A helical minibinder on a LytTr domain

The surface covered by this binder was a patch of strands and loops, with a stretch of helix at its edge, on the LytTr DNA-binding domain protein from Aerococcus. It offered exposed aromatic rings, small polar groups and several charged side chains. Every structure and binding outcome described here was computed, and none was measured.

The target sequence: MDDSKIKIQEVIDPQLKENYIAIHAQSEPQAQILAQQISPCLNQSQEDIALKVDDQYFIVRTKEIIYLEVNQGVVTITTSKGNYQTRQSLSSLADKLNSQDFIRISKYALVRIQAIERLELAFSGNMYAYLSTGQQVNVSRRFVSQLKNRLGI

The starting binder, a helical protein of 83 residues: MTLLERLVYFAFGPGRPEAYRALREAGLVEDYERMLRRRARGGGRARLSRRNVRFLRRFMSPSELRNFEDDMRDDVEALRRAQ

Computed backbone of the complex, before any changes:
Amino acid sequence: MDDSKIKIQEVIDPQLKENYIAIHAQSEPQAQILAQQISPCLNQSQEDIALKVDDQYFIVRTKEIIYLEVNQGVVTITTSKGNYQTRQSLSSLADKLNSQDFIRISKYALVRIQAIERLELAFSGNMYAYLSTGQQVNVSRRFVSQLKNRLGI
Amino acid sequence: MTLLERLVYFAFGPGRPEAYRALREAGLVEDYERMLRRRARGGGRARLSRRNVRFLRRFMSPSELRNFEDDMRDDVEALRRAQ
């Protein structure tokens, strides 16, 4: 189905044991498409992940994570409340993050899209992204086009 | 344009125009093309020469250079697949 306006209907039922969202569609494939489009938005606000740091686990809210970069097997995770270093792989951590919120900017780095405040052409085909943390991070040239597409530029 | 020519352009051309000119004048664009051609035919892991690393380090952080070299290795792999 196309970009048709979807109506939202609020139904109040005090007897519900839990709240839910119901999708009403003309067919099962259309309902599945709508469910796939909504599902990432419903999951992102409540998720936590466990970061293994030496012999400890830190429970970190994914909404606080801003930037992840691996260097020689150690992933540094920048959050709004501090930084963590873990030997968990970047790919395993990325799998736990909402793909609507994060984008890969190199083979070694993942960034929260909304944390990017400015892009600047670098010396060669790469770019610099300036983050809300004050960090300047590298967007390698192979990842520039997907970042631009995601930002609509 | 050949795949090799596109990869060389993509590595340098989309950046700052004055940077591209400086890289060409230093012979770095030609060195890159020659290295890609050699590694695509002969195998092995692509690396920049010490001379080229010293030049690039004037303008690139260690992290940027790591990413550049990794992208270069992907360029070599793309050429190998095209043969």

The binder's fifth helix lay along the target's Tyr108, Arg141 and Arg142, while its first two helices and the loop between them approached the turn around the target's Phe123. Each variant was built on the best design so far, the current lead, and compared with it.

The first variant was L7M/F10D/E64L/D70L. In the binder's first helix, Leu7 had no persistent target contact and Phe10 rested against the target's Arg141 and Arg142. In its fifth, Glu64 hydrogen-bonded to the target's Asn126 and Tyr128, and Asp70 to the target's Tyr108. The prediction was a far worse binder. No reliable placement emerged. Leucine cannot make those hydrogen bonds, a plausible cost, but the four replacements could not be judged separately.

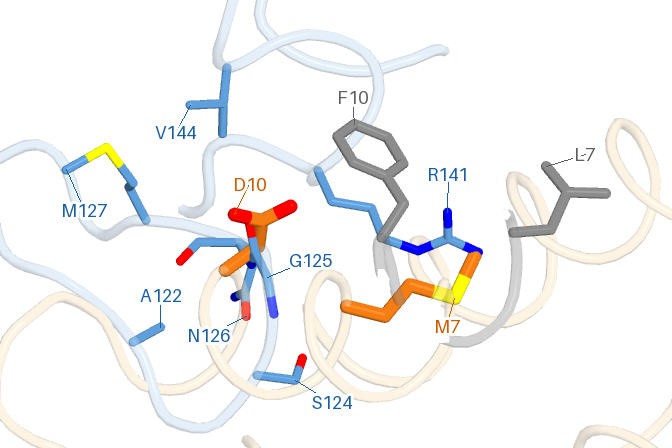
F10D and L7M laid onto the starting pose near the target's Ser124, Gly125 and Arg141, with old side chains gray, new ones orange and target residues blue. In every panel, a dashed line is a polar contact in that particular model; the text counts only contacts that most of the models share.

In F10A/G15A/V29L/D71N, the binder's Phe10 and its fifth-helix Asp71 had both lain against the target's Arg141 and Arg142. Gly15, in the loop after the first helix, had grazed the target from Ala122 to Gly125, and Val29, in the third helix, had no regular contact. The predicted outcome was a gain in binding, and this became the current lead. The binder's new Asn71 hydrogen-bonded to the side chain and backbone of the target's Ser124 and to Asn126, and through its own backbone to Arg141. Ala15 settled against the target's Leu121 and Ala122, Ala10 only skimmed the surface, and Leu29 stayed clear. An amide both donates and accepts hydrogen bonds, which may suit this polar turn, though no replacement was isolated.

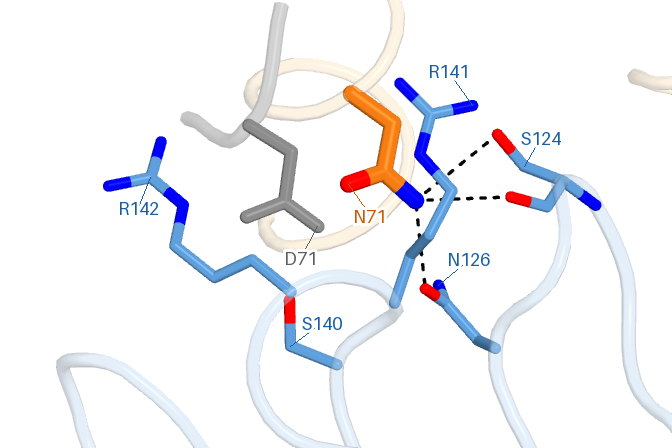
D71N beside the target's Ser124, Asn126 and Arg141.

F12R/N67D replaced the binder's Phe12, a first-helix residue that brushed the target's Phe123, and Asn67, a fifth-helix residue that hydrogen-bonded to the target's Asn138 and lay against Ser140. With these introduced, predicted affinity fell steeply. The model found no dependable arrangement. Aspartate lacks the amide's donor group, and arginine puts a charge where a ring may have supported the fold, so either could have been responsible.

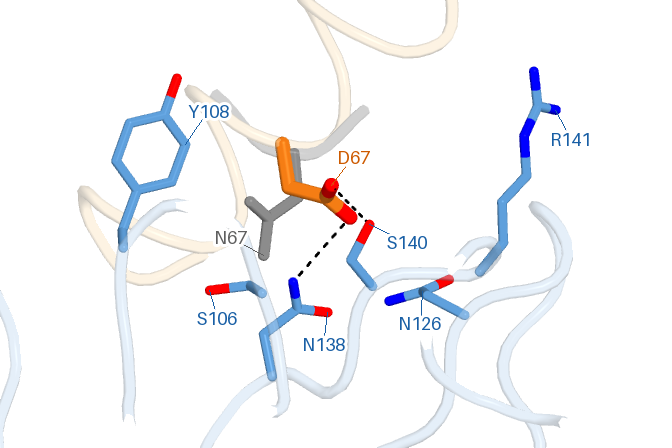
N67D among the target's Tyr108, Asn138 and Ser140.

A15V/D75Q changed the binder's Ala15, which nestled against the target's Leu121 and Ala122, and Asp75 in the fifth helix, which formed a salt bridge with the target's Arg141. By the model's reckoning, this variant was a much weaker binder than the current lead. Its position was unresolved. Branched valine may have crowded a close approach, and neutral glutamine could not have kept the ion pair.

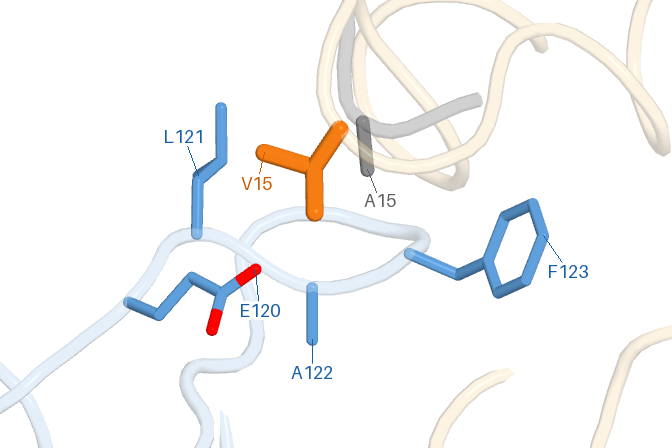
A15V laid onto the lead's pose beside the target's Leu121, Ala122 and Phe123.

S63L/F68Y lay entirely in the binder's fifth helix, where Ser63 hydrogen-bonded to the target's Glu69 and Phe68 leaned on the target's Phe123 and Ser124. The model gave a far worse binder. Leu63 touched the target's Glu69 and Tyr108 without the hydrogen bond, and the binder's Arg66 lost its salt bridge to Glu69. Tyr68 kept contact with Ser124 but not Phe123. A polar anchor and an aromatic contact had gone together, and both probably mattered.

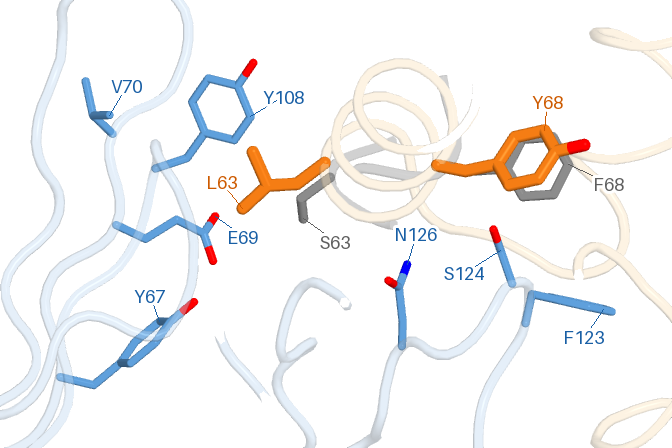
F68Y and S63L with the target's Glu69, Tyr108, Phe123 and Ser124.

F68H changed only the binder's ring that lay against the target's Phe123 and Ser124. The computed outcome was a loss of binding. His68 hydrogen-bonded to Ser124 but left Phe123, while the binder's Asn71 lost a hydrogen bond to Ser124 and its Arg73 came near the target's like-charged Lys107. The polar ring seemed to compete for a partner already in use, at the expense of nonpolar contact.

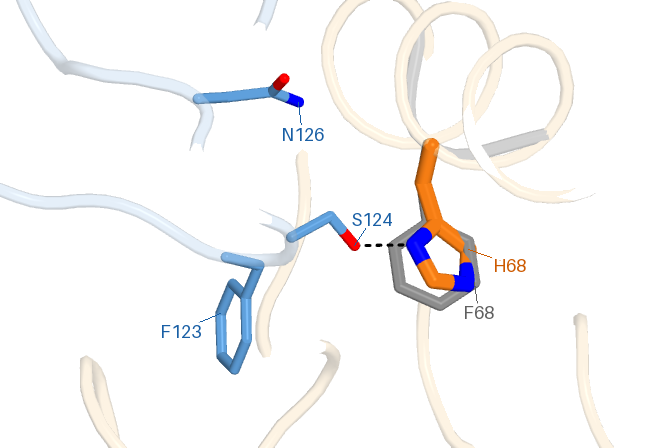
F68H beside the target's Phe123, Ser124 and Asn126.

R66Q replaced a well-connected residue of the binder's fifth helix. Arg66 formed a salt bridge with the target's Glu69, hydrogen-bonded to the backbone of Val70 and to the target's own Asn71, and lay along Tyr108. With glutamine introduced, modelled affinity dropped sharply. Gln66 retained only the Tyr108 contact, and the hydrogen bond to the target's Asn138 passed from the binder's Asn67 to its Ser63. Glutamine apparently lacked the charge and reach this site called for.

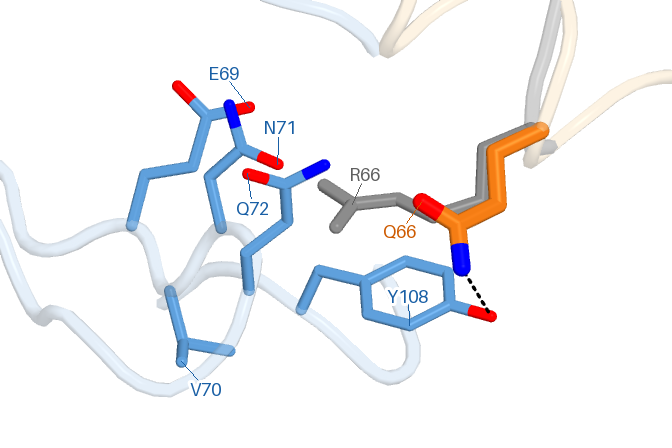
R66Q near the target's Glu69, Val70, Asn71 and Tyr108.

S63R/D75Y altered both ends of the helix's contact face, where the binder's Ser63 hydrogen-bonded to the target's Glu69 and its Asp75 paired with the target's Arg141. The model rated this variant much weaker than the current lead. It could not be placed with confidence. Arginine might in principle pair with Glu69, but it is far bulkier than serine, and tyrosine offered Arg141 no negative charge.

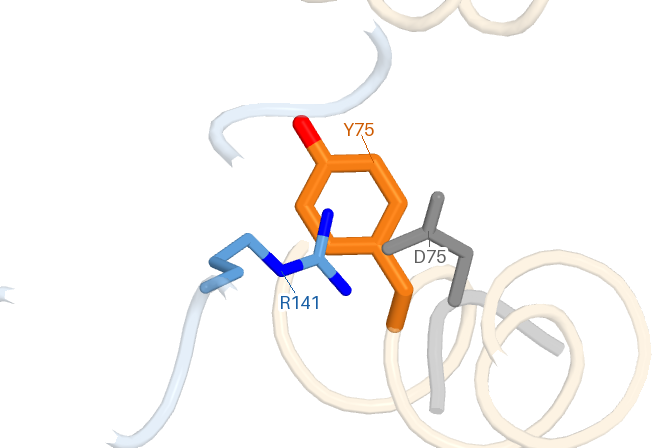
D75Y laid onto the lead's pose beside the target's Arg141.

In A10E/A15G/M35A/N71D, the binder's Ala10 had skimmed the target's Ser124 and Gly125, and Ala15 had sat against Leu121 and Ala122. Met35, in the third helix, had no regular contact, and the binder's Asn71 had bonded to the target's Ser124, Asn126 and Arg141. The prediction was a far worse binder. Glu10 and Gly15 made only glancing contacts, and Ala35 none that lasted. Asp71 turned toward the target's Ser140 and Arg142, abandoning Ser124 and Asn126, and the binder's Ala11 lost its backbone bond to Ser124. This fitted a preference for the amide at 71, even beside arginines, without proving it.

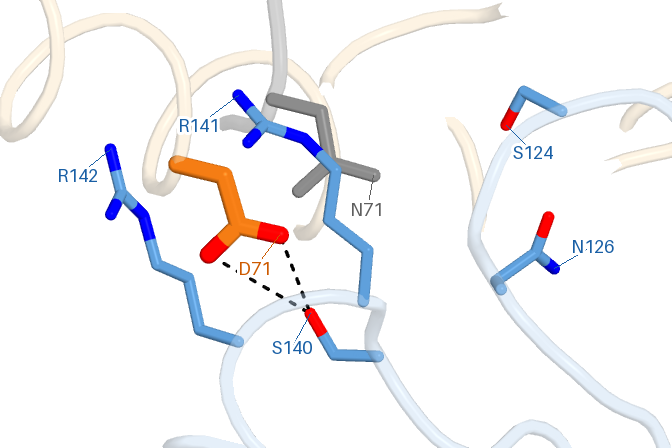
N71D among the target's Ser124, Asn126, Ser140, Arg141 and Arg142.

L4A shortened a residue in the binder's first helix that had no persistent target contact. The predicted outcome was a gain in binding, and the variant became the current lead. Ala4 also stayed away from the target, so the contacts did not explain the gain.

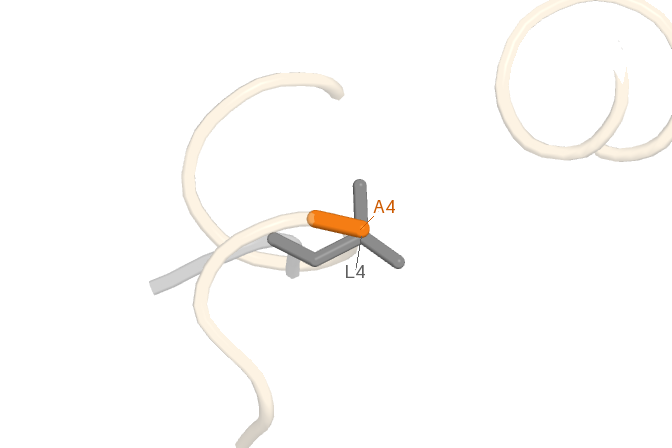
L4A, with no target residue close enough to be drawn.

T2S/N52T changed Thr2 near the binder's amino terminus and Asn52 in its fourth helix, neither in regular contact with the target. With these introduced, computed affinity rose, and both were carried forward in the current lead. Neither new side chain engaged the target, so any effect was presumably indirect.

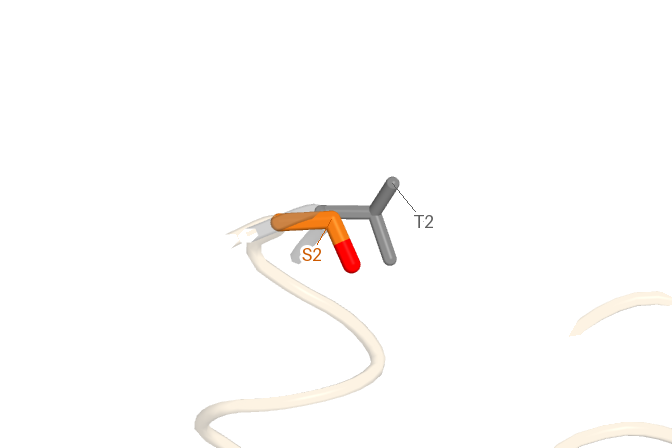
T2S, with no target residue within drawing range.

F12Q/D74A replaced the binder's Phe12, lightly touching the target's Phe123, and Asp74, in the fifth helix, salt-bridged to the target's Arg142. By the model's reckoning, this was a far weaker binder than the current lead. No trustworthy complex emerged. Alanine necessarily gave up the salt bridge, although losing the ring at 12 may also have contributed.

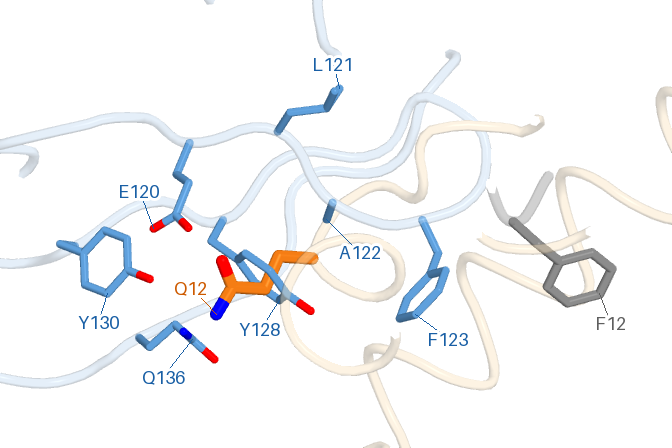
F12Q laid onto the lead's pose near the target's Leu121, Phe123 and Tyr128.

F12V/M60Y/R66K/D70N involved the binder's Phe12 and Met60, the latter in the loop before the fifth helix, both touching the target's Phe123. It also involved Arg66, bonded to the target's Glu69 and Val70, and Asp70, which paired with the target's Lys107 and hydrogen-bonded to Tyr108. The computation gave a far worse binder. Its placement was uncertain. Lysine keeps the charge but lacks arginine's broad hydrogen-bonding head, and asparagine cannot form an ion pair, though no single cause could be assigned.

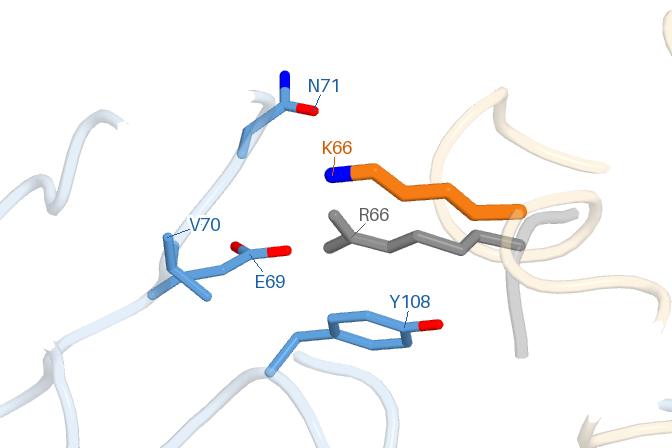
R66K laid onto the lead's pose near the target's Glu69, Val70 and Tyr108.

N67A removed the binder's amide that hydrogen-bonded to the target's Asn138 and lay against Ser140. The predicted outcome was a large loss of binding. The model no longer settled on a complex. As this replacement stood alone, it suggested that the amide helped hold the helix in register.

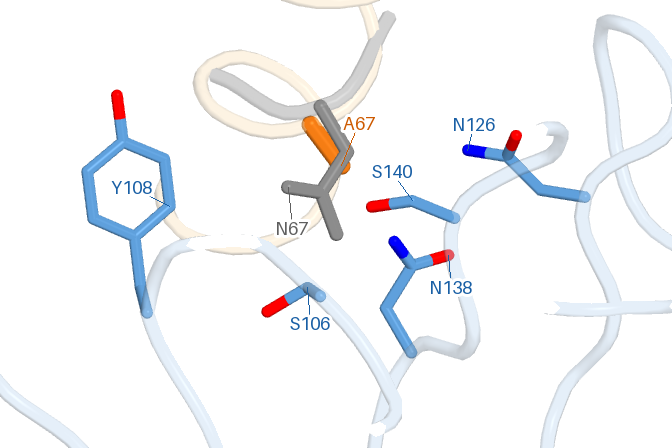
N67A with the target's Tyr108, Asn138 and Ser140.

F68Y, now by itself, added a hydroxyl to the binder's ring against the target's Phe123 and Ser124. With it introduced, predicted affinity fell heavily. There was no reliable pose to inspect. Taken with histidine, this suggested a site that favored a wholly nonpolar ring, perhaps with little room at its tip.

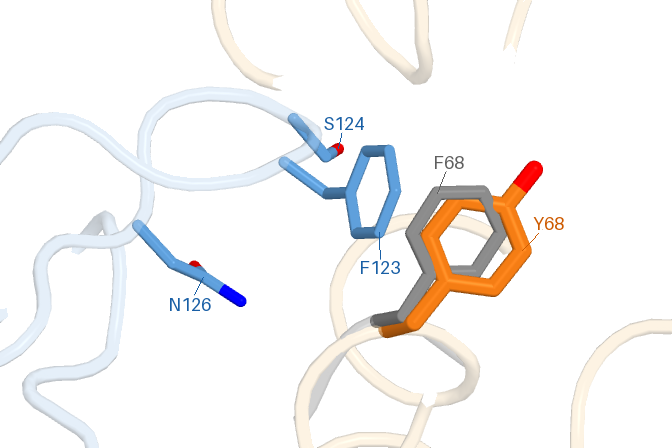
F68Y beside the target's Phe123, Ser124 and Asn126.

A15F/R66E changed the binder's Ala15, by now against the target's Ala122 and Phe123, and Arg66, which engaged the target's Glu69, Val70 and Tyr108. The model judged it a much weaker binder than the current lead. No convincing placement was found. Glutamate would be expected to repel Glu69, and phenylalanine may have been too large for the loop.

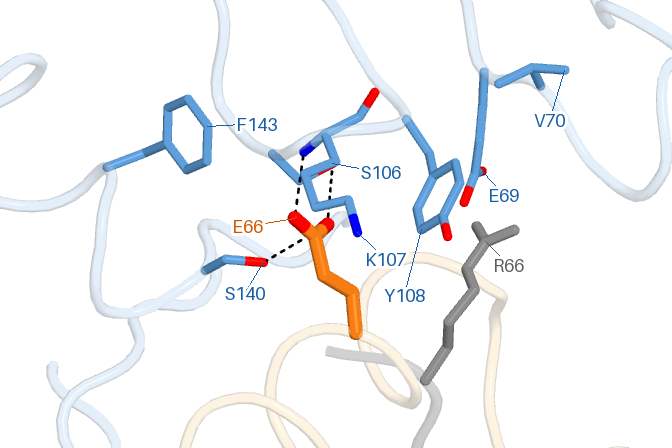
R66E near the target's Glu69, Lys107 and Tyr108.

R66Q was then tried on the current lead, where the binder's Arg66 still bonded to the target's Glu69 and Val70 and lay along Tyr108. The prediction was again a far worse binder. This time no dependable pose remained, reinforcing the inference that the arginine was an anchor.

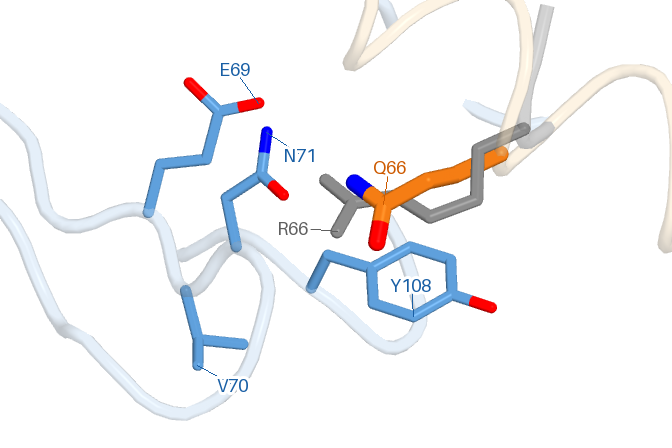
R66Q with the target's Glu69, Val70, Asn71 and Tyr108.

The best design overall carried T2S/L4A/F10A/G15A/V29L/N52T/D71N. It was predicted to bind far better than the start, with a confidently modelled interface.

Its sequence: MSLAERLVYAAFGPARPEAYRALREAGLLEDYERMLRRRARGGGRARLSRRTVRFLRRFMSPSELRNFEDNMRDDVEALRRAQ

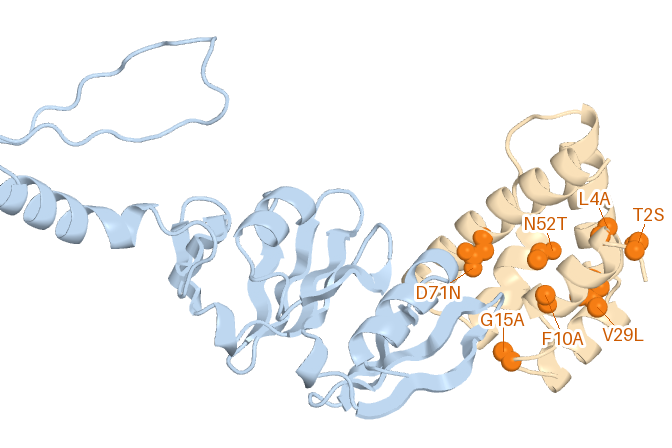
The final complex, with the target pale blue, the binder pale orange and side chains that differ from the start as orange spheres.

The predictions favored a binder whose fifth helix matched the target's polar groups closely. The clearest preferences, from single replacements, were arginine at binder position 66 for the target's Glu69, Val70 and Tyr108, asparagine at 67 for its Asn138, and phenylalanine at 68 for its Phe123. Variants with several replacements pointed less firmly to serine at 63, glutamate at 64 for the target's Tyr128, asparagine at 71 for its Ser124 and Asn126, and aspartates at 70, 74 and 75 for its Lys107, Arg142 and Arg141 respectively.

Around the target's Phe123 turn, the favored design kept small alanines at binder positions 10 and 15, with Ala19, Phe59 and Met60 providing nonpolar cover. Phe12 was never replaced with a predicted gain, though it was never changed alone. The predictions argued against removing the charged anchors or the amide at 67, putting a polar ring at 68, or adding bulk at 15 or 63, while leaving room for gains at positions away from the interface.